# Nanobody variants against a HicA family toxin

## The starting complex

The starting design was a 121-residue nanobody (VHH) with no reliably predicted position on its target, a HicA family addiction module toxin from Nostocales. Every structure and binding verdict here came from a computed model of the interface, not from measurement.

Target sequence: MPKLPRITAKEAEKLLLDAGFIQIRSKGSHRVYRLAEIRVVIPFHPGKILHPKIIRQVIAAIQPAENDIINDDISSDDSDELTNE

Starting binder sequence: QVQLVESGGALVQPGGSLRLSCAASGFAVRIAVMRWYRQAPGKEREWVAGIGDKGGRTSYEDSVEGRFTISRDDARNTVYLQMNSLKPEDTAVYYCAALYISSGGRILDYWGQGTQVTVSS

A model of the two together, with the target as the first chain:
Amino acid sequence: MPKLPRITAKEAEKLLLDAGFIQIRSKGSHRVYRLAEIRVVIPFHPGKILHPKIIRQVIAAIQPAENDIINDDISSDDSDELTNE
Amino acid sequence: QVQLVESGGALVQPGGSLRLSCAASGFAVRIAVMRWYRQAPGKEREWVAGIGDKGGRTSYEDSVEGRFTISRDDARNTVYLQMNSLKPEDTAVYYCAALYISSGGRILDYWGQGTQVTVSS
Repeated sequence: MPKLPRITAKEAEKLLLDAGFIQIRSKGSHRVYRLAEIRVVIPFHPGKILHPKIIRQVIAAIQPAENDIINDDISSDDSDELTNE
Repeated sequence: QVQLVESGGALVQPGGSLRLSCAASGFAVRIAVMRWYRQAPGKEREWVAGIGDKGGRTSYEDSVEGRFTISRDDARNTVYLQMNSLKPEDTAVYYCAALYISSGGRILDYWGQGTQVTVSS
């Protein structure tokens, strides 16, 4: 299993906006982001690392979910490079 | 060694069209969130358009929507920005960027060197 990045609400927002999501509303401490039929809800507590369930939702929204991804882009053996083997 | 190389920037008249290219090496563009940014003289860099890895979903900053189109060619490992109906306000250095989250949980954010677009009034 890939490790989840440890991210705050602000970092998750950056990831979603960079992936084309737009913020469509705020509700209390929560902000809602949408791209097509996909919605992601982020609790905004400044400085606090998001709950793993929310981090997984963010990652699933911005990256491929399937394991058919080519993992042979080999340029180095560093584990956290784009060239995961 | 991840590399992003933008090209296609030029001087063009208002109302003209231009196509920017971002050739990637060291990773497959389809596994990353690919984006275009621009920076006009004396201004902050701003996000312009993005194309996600899930079905190639696209999004655009309000002022370019309807005029600019981001696309991806997986076979050529290249991302494009088709710019139509260009305005002097579009004058900027345009940057390609790639966002990837590794299996180790690291956020990897790579940037190209930029290509100059000038729209003369």

Residues are numbered sequentially along each chain, not by an antibody scheme. All mutations were in the binder, and each variant was built from and compared with the incumbent, the best design up to that point.

## CDR1 and CDR2 side chains

Arg35Leu, in CDR1, reduced predicted binding. It exchanged a long, positive side chain for a shorter hydrophobic one. Neither design could be placed reliably, so contacts could not explain the difference.

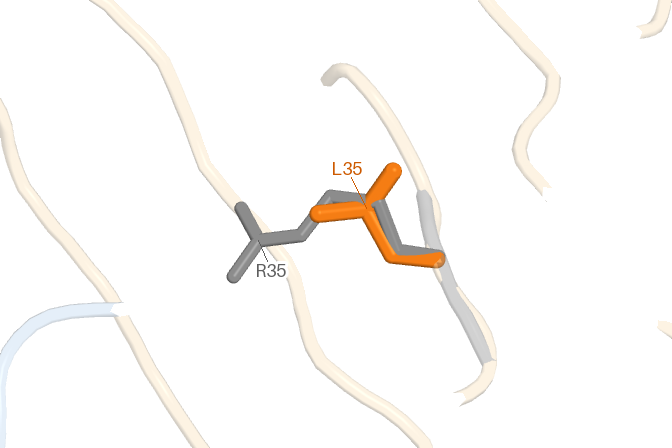
Arg35Leu, with the old binder laid onto the new pose: old side chain gray, new orange, and no target residue (blue in close-ups) near enough to draw. The close-ups each come from a single predicted structure, whose polar contacts are dashed; the description keeps to bonds found in a majority of the models.

Gly52Leu with Asp53Tyr, both in CDR2, greatly improved predicted binding, and this variant became the incumbent. The binder now had a defined pose, with Leu52 against target Ala19 and Leu35, and Tyr53 against target loop residues Gln63 and Pro64. Leucine plausibly supplied a hydrophobic bridge between a helix and a strand that glycine could not, although neither mutation was tested alone.

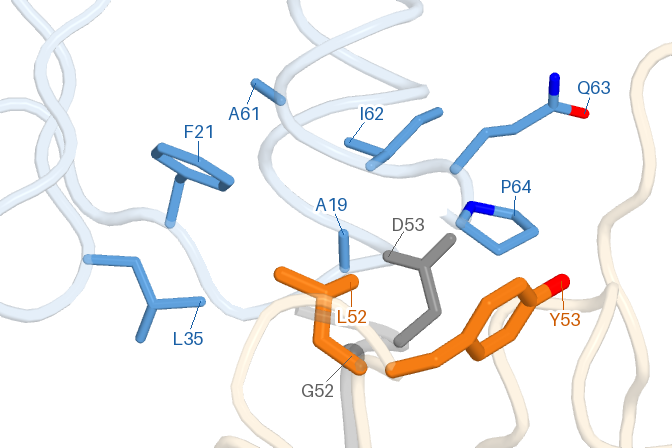
Gly52Leu and Asp53Tyr beside target Ala19, Leu35, Gln63 and Pro64.

Arg35Ile, in CDR1, was expected to reduce affinity sharply. In the incumbent, Arg35 lay against target Asp18 and formed a salt bridge with it; with isoleucine, the pose became uncertain. Both hydrophobic replacements at this position had fared poorly, suggesting that the acidic helix residue favored a positive partner.

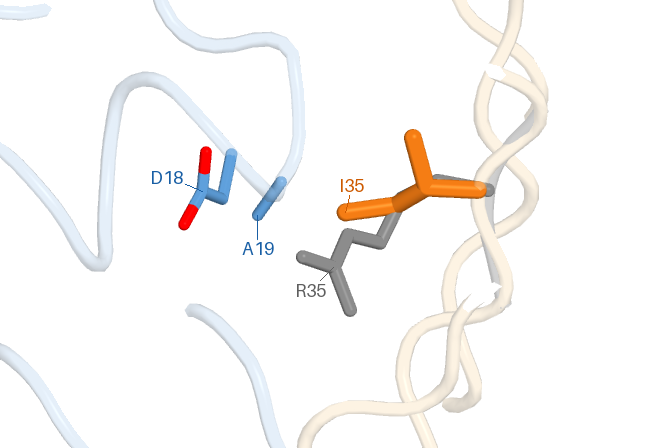
Arg35Ile laid onto the earlier design's pose, with target Asp18 and Ala19.

With Lys54Gly and Arg57Gly in CDR2, predicted binding was reduced. Lys54 had only grazed target Ala60, while Arg57 had formed a salt bridge with target Glu37. Neither glycine kept a steady contact. The binder shifted, also separating Ile31 from target Asp72 and breaking the salt bridge from Asp109 to target Lys14. Two added glycines may have loosened the loop.

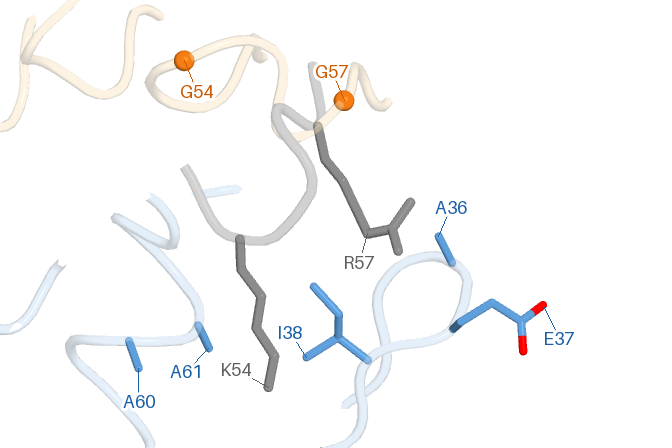
Lys54Gly and Arg57Gly near target Glu37, Ile38 and Ala60.

## CDR3 and the target's N-terminal region

Ile101Met, in CDR3, greatly reduced predicted binding. Ile101 had nestled against target Pro5, Ile59 and Gln63, its backbone hydrogen-bonding to Gln63, whereas the variant had no dependable pose. Methionine is also hydrophobic, so the site probably favored the compact, branched shape of isoleucine over a longer, flexible chain.

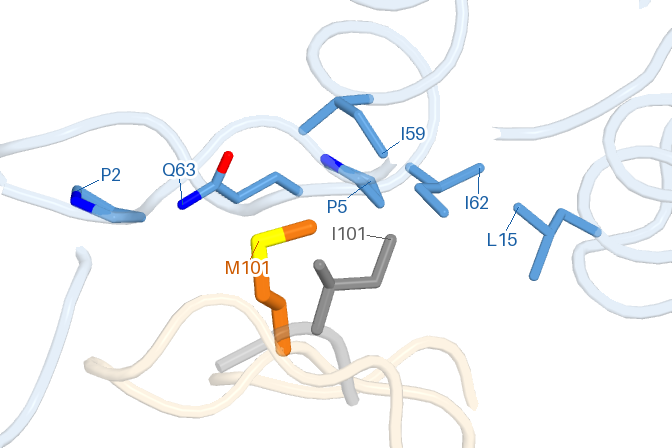
Ile101Met among target Pro5, Leu15, Ile59 and Gln63.

The CDR3 pair Gly104Ser and Gly105Leu was expected to reduce affinity. Gly104 had brushed target Lys3, and Gly105 had shared a backbone hydrogen bond with it. Ser104 lightly touched target Pro2 and Lys3, and Leu105 rested on target Pro2 and Leu4, but that bond disappeared. The binder moved, also losing the Ser103 backbone bond to target Lys3 and the Ile101 contact with target Pro5. New packing apparently did not compensate for lost backbone pairing.

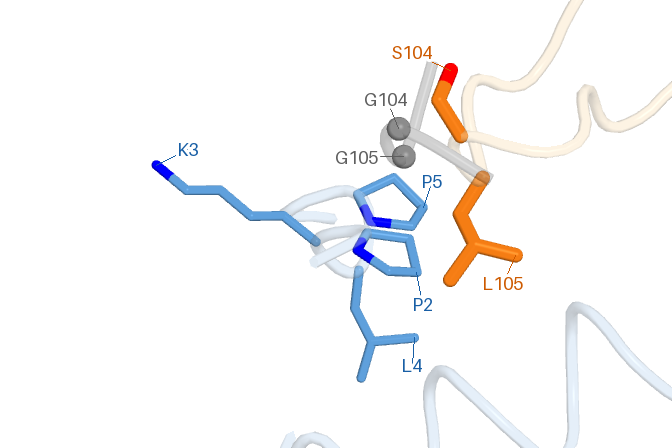
Gly104Ser and Gly105Leu alongside target Pro2, Lys3, Leu4 and Pro5.

Leu99Phe with Gly104Trp, also in CDR3, left predicted binding essentially unchanged, and the incumbent was retained. Phe99 kept leucine's contact with target Leu15 and added target Asp18 and Ile62, while Trp104, like glycine, only skimmed target Lys3. As the pose shifted, binder Ile31 traded its contact with target Asp72 for a backbone hydrogen bond to target Gln63. The added bulk brought no evident net benefit.

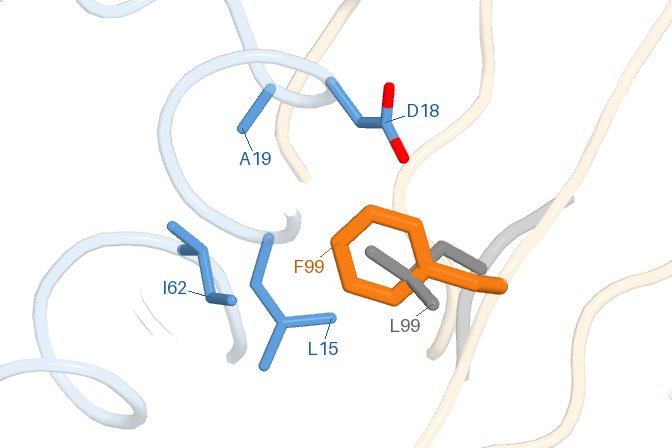
Leu99Phe with target Leu15, Asp18, Ala19 and Ile62.

When Ser59His in CDR2 was combined with Ile101Ser in CDR3, predicted binding was greatly reduced. Ser59 had made only marginal contact with target Ala19, Gly20 and Leu35, and the variant could not be placed reliably. A small, polar serine would be unlikely to reproduce the packing of Ile101 on target Pro5 and Ile59, though the histidine may also have contributed.

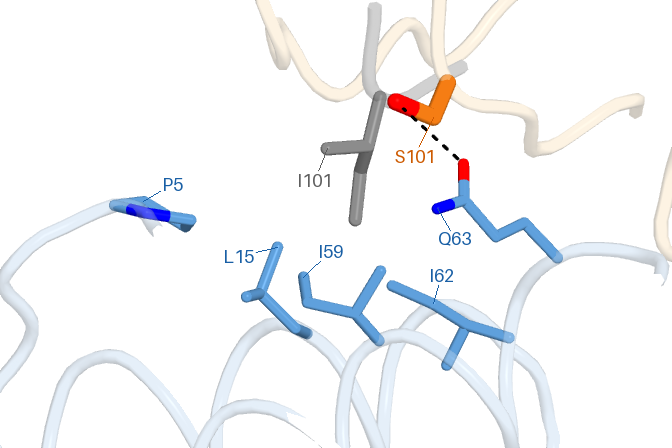
Ile101Ser among target Pro5, Leu15, Ile59 and Gln63.

## CDR2 and the strand around target Leu35

Leu52Trp, in CDR2, reduced predicted binding. Where leucine had touched target Ala19 and Leu35, tryptophan met target Phe21, Leu35, Ile38 and Ala61. Salt bridges were lost elsewhere, from binder Arg35 to target Asp18 and from binder Asp109 to target Lys14. The large ring seemed to be accommodated at the expense of these charge pairs.

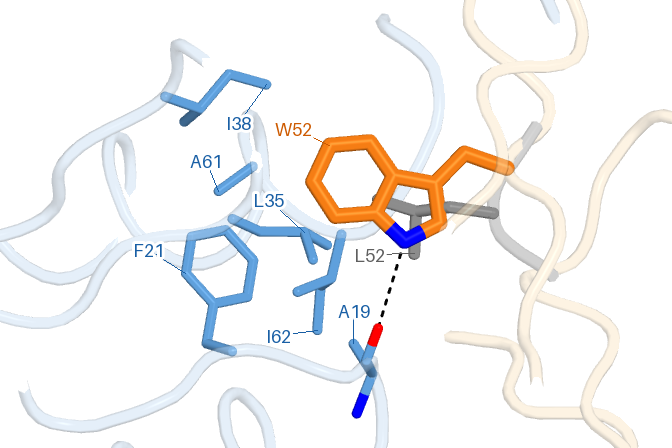
Leu52Trp beside target Phe21, Leu35, Ile38 and Ala61.

Arg57Ile, in CDR2, was expected to enhance affinity greatly and was carried forward. The salt bridge to target Glu37 gave way to packing on target Leu35, which binder Leu52 also contacted. Covering this hydrophobic strand residue was probably worth more than a charge pair that had to compete with water.

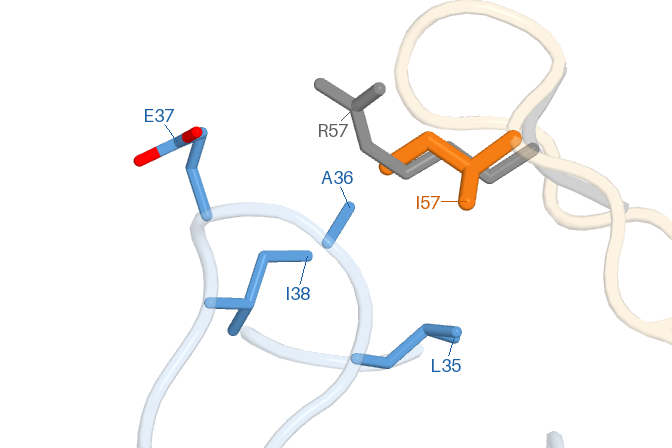
Arg57Ile beside target Leu35, Ala36, Glu37 and Ile38.

Arg30Ser in CDR1 with Leu52Trp in CDR2 strongly reduced predicted binding. Position 30 had no steady contact before or after. Trp52 lost target Ala19, lay against target Leu35, Ile38, Ala61 and Pro64, and hydrogen-bonded to the Ala61 backbone. The binder shifted, bringing Ser59 against target Gly20 with a hydrogen bond to its backbone. Despite these additions, tryptophan again appeared too large for the site.

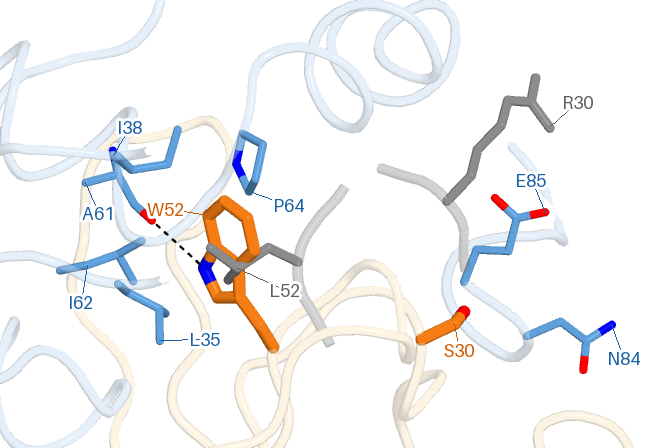
Arg30Ser and Leu52Trp with target Leu35, Ile38, Ala61 and Pro64.

For Ile57Arg in CDR2 with Tyr100Trp in CDR3, a large reduction in affinity was expected. Arg57 still touched target Leu35 and regained the salt bridge to target Glu37. Trp100 lost tyrosine's contacts with target Gln63 and Ile74, and binder Phe27 also left Ile74 as the pose changed. Reversing the favorable isoleucine mutation could explain much of the decline, but the tryptophan's share was unresolved.

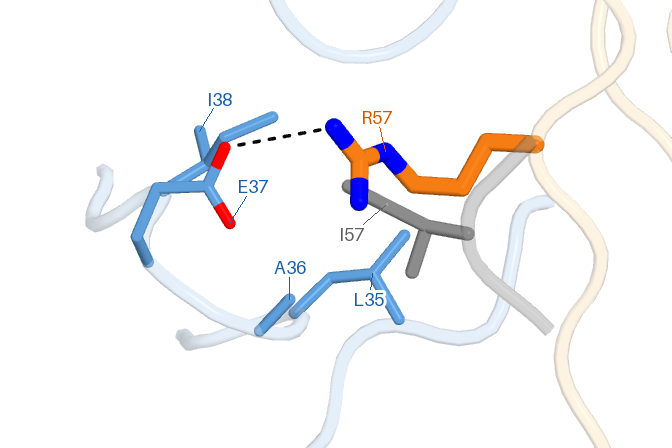
Ile57Arg beside target Leu35, Ala36, Glu37 and Ile38.

## Binder loops around target Ala19, Ile62 and Gln63

Tyr100Thr with Ile101Tyr, both in CDR3, greatly reduced predicted binding. Thr100 replaced packing on target Gln63 and Ile74 with a hydrogen bond to Gln63. Tyr101 kept target Ile59 and the backbone bond to Gln63, but lay against target Gln63 and Ile69 instead of Pro5. In the altered pose, binder Arg30 and Ile31 met target Asp68, Ser103 paired with the backbone of target Ile70, and Phe27 left target Ile74. The aromatic ring may have fitted the isoleucine site poorly.

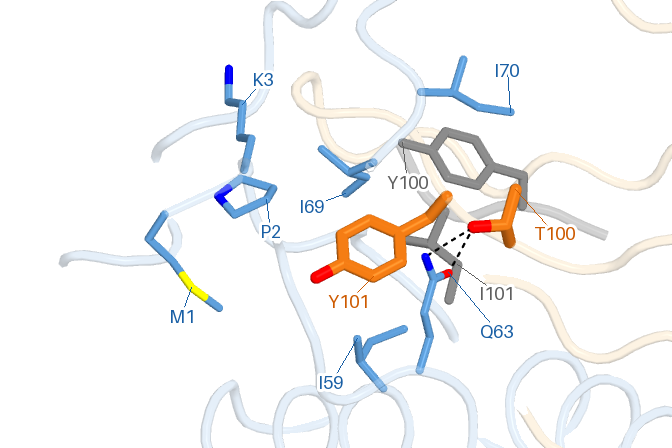
Tyr100Thr and Ile101Tyr near target Ile59, Gln63, Ile69 and Ile70.

Leu52Tyr in CDR2 with Gly105Ile in CDR3 was expected to reduce affinity severely. Leu52 had contacted target Ala19 and Leu35, and Gly105 had bonded to the backbone of target Lys3; the variant had no reliable pose. Crowding by the ring or restriction of the CDR3 backbone could each have been responsible.

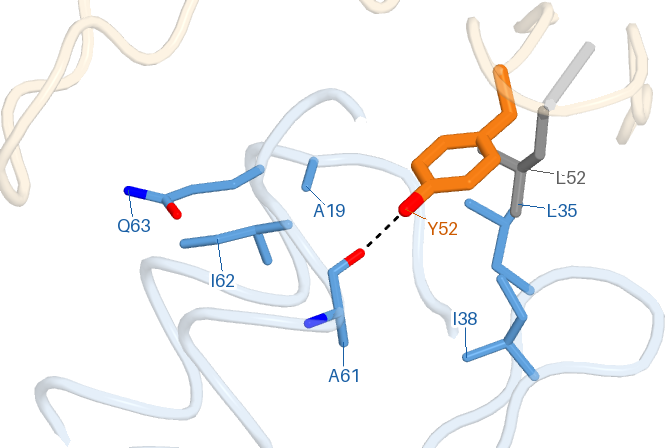
Leu52Tyr among target Ala19, Leu35, Ile38 and Ile62.

With Val33Ile in CDR1 and Ile57Leu in CDR2, predicted binding was greatly reduced. Position 33 still contacted target Ala19 and Ile62, and Leu57 kept target Leu35 while adding Ala36. These contacts did not explain so large an effect, although a shift in pose suggested sensitivity to small changes in shape.

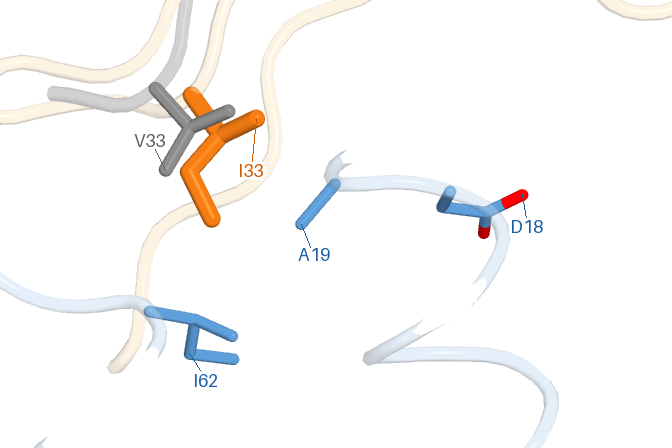
Val33Ile beside target Asp18, Ala19 and Ile62.

Ile31Phe, in CDR1, reduced predicted binding. Isoleucine had lightly touched target Gln63, Pro64, Asp73 and Ile74, whereas phenylalanine grazed only Gln63. The binder moved, so that Ile101 packed against target Gln63 in place of Tyr100, Leu52 left target Ala19, and Phe27 left target Ile74. The ring apparently disturbed other contacts without securing its own.

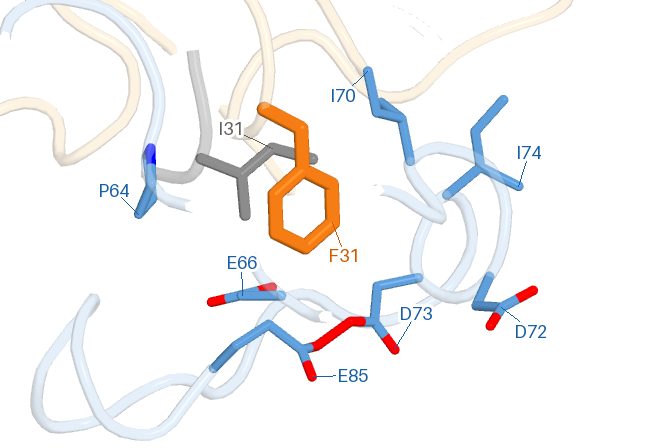
Ile31Phe near target Pro64, Asp72, Asp73 and Ile74.

The CDR3 mutations Tyr100Arg and Arg106Leu were together expected to reduce affinity. Arg100 exchanged packing on target Gln63 and Ile74 for a salt bridge with target Glu66, and the pose shifted. Arg106 had rested on target Asp77 and hydrogen-bonded to the backbones of Asp77 and Asp78, whereas leucine made no steady contact. The new charge pair may not have offset these losses.

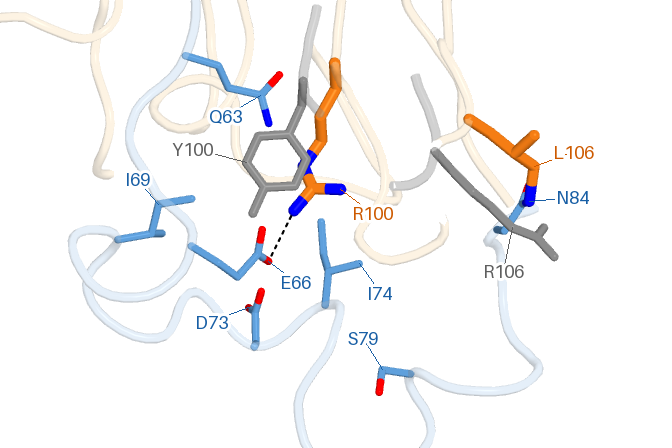
Tyr100Arg and Arg106Leu with target Gln63, Glu66 and Ile74.

Val33Trp in CDR1 with Gly105Trp in CDR3 sharply reduced predicted binding. Val33 had fitted against target helix residues Ala19 and Ile62, and Gly105 had paired with the backbone of target Lys3. No dependable pose remained, suggesting that at least one site lacked room for tryptophan.

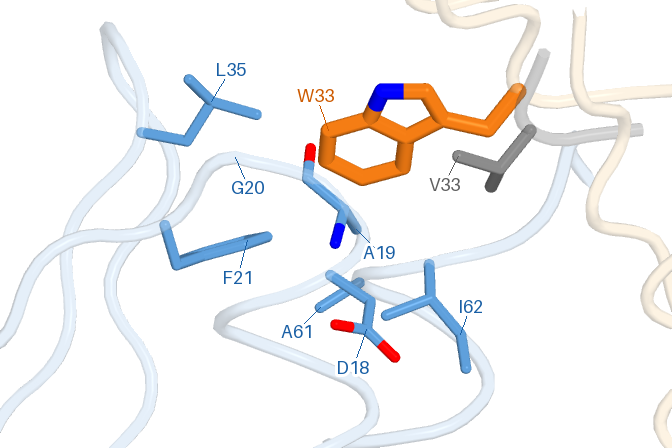
Val33Trp among target Asp18, Ala19, Phe21 and Ile62.

Tyr53Pro in CDR2 with Tyr100Trp in CDR3 improved predicted binding, giving a new incumbent. Position 53 moved its contact from target Pro64 to Gln63. Trp100 only brushed target Gln63, where tyrosine had packed on Gln63 and Ile74, and binder Phe27 left Ile74 as the pose shifted. The contacts did not account for the gain. Proline may have stiffened CDR2 favorably, but neither mutation was isolated.

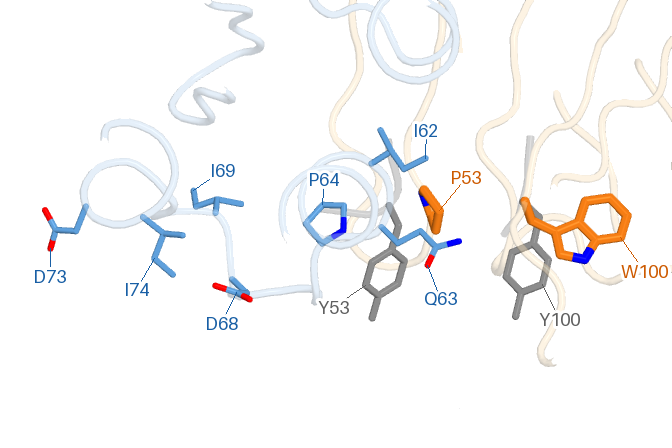
Tyr53Pro and Tyr100Trp near target Gln63, Pro64 and Ile74.

## The whole interface

This variant was the best overall, carrying Gly52Leu, Asp53Pro, Arg57Ile and Tyr100Trp relative to the start. Its predicted binding was greatly improved over the starting design, and its interface was modelled with confidence.

Final binder sequence: QVQLVESGGALVQPGGSLRLSCAASGFAVRIAVMRWYRQAPGKEREWVAGILPKGGITSYEDSVEGRFTISRDDARNTVYLQMNSLKPEDTAVYYCAALWISSGGRILDYWGQGTQVTVSS

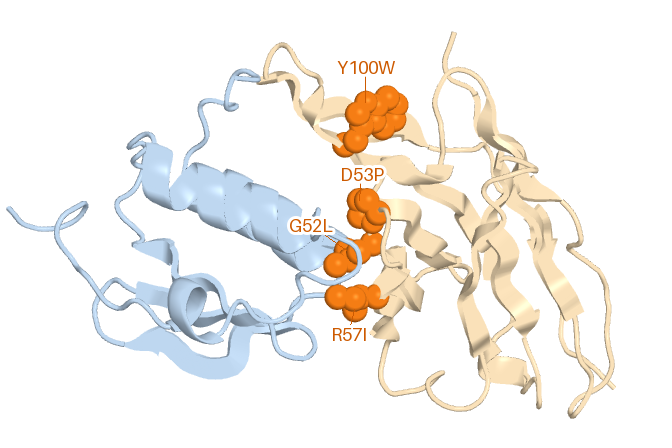
The final complex, with the target pale blue, the binder pale orange and side chains that differ from the start as orange spheres.

The predictions favored medium-sized aliphatic side chains on the target's hydrophobic surface. Val33 covered target Ala19 and Ile62, Leu52 spanned target Ala19, Leu35 and Pro64, and Ile57 served better than arginine at target Leu35. In CDR3, Leu99, Ile101 and Ile107 together covered target Pro5, Leu15 and Ile59. Pro53 and Trp100 were supported only as a pair.

Polar contacts completed the modelled interface. Target Asp18 received a salt bridge from Arg35 and hydrogen bonds from framework Tyr37 and Trp47. Binder Asp109 paired with target Lys14, Arg30 with target Glu66, and the Ser103 backbone with that of target Lys3.

The predictions disfavored hydrophobic replacements for binder Arg35, aromatic rings at positions 31 and 52, and every tested replacement of Ile101. Variants that enlarged Val33 or Gly105 also fared poorly, though each carried a second mutation. Overall, close-fitting hydrophobic side chains, with the charge pairs to target Lys14 and Asp18 intact, were favored over added bulk.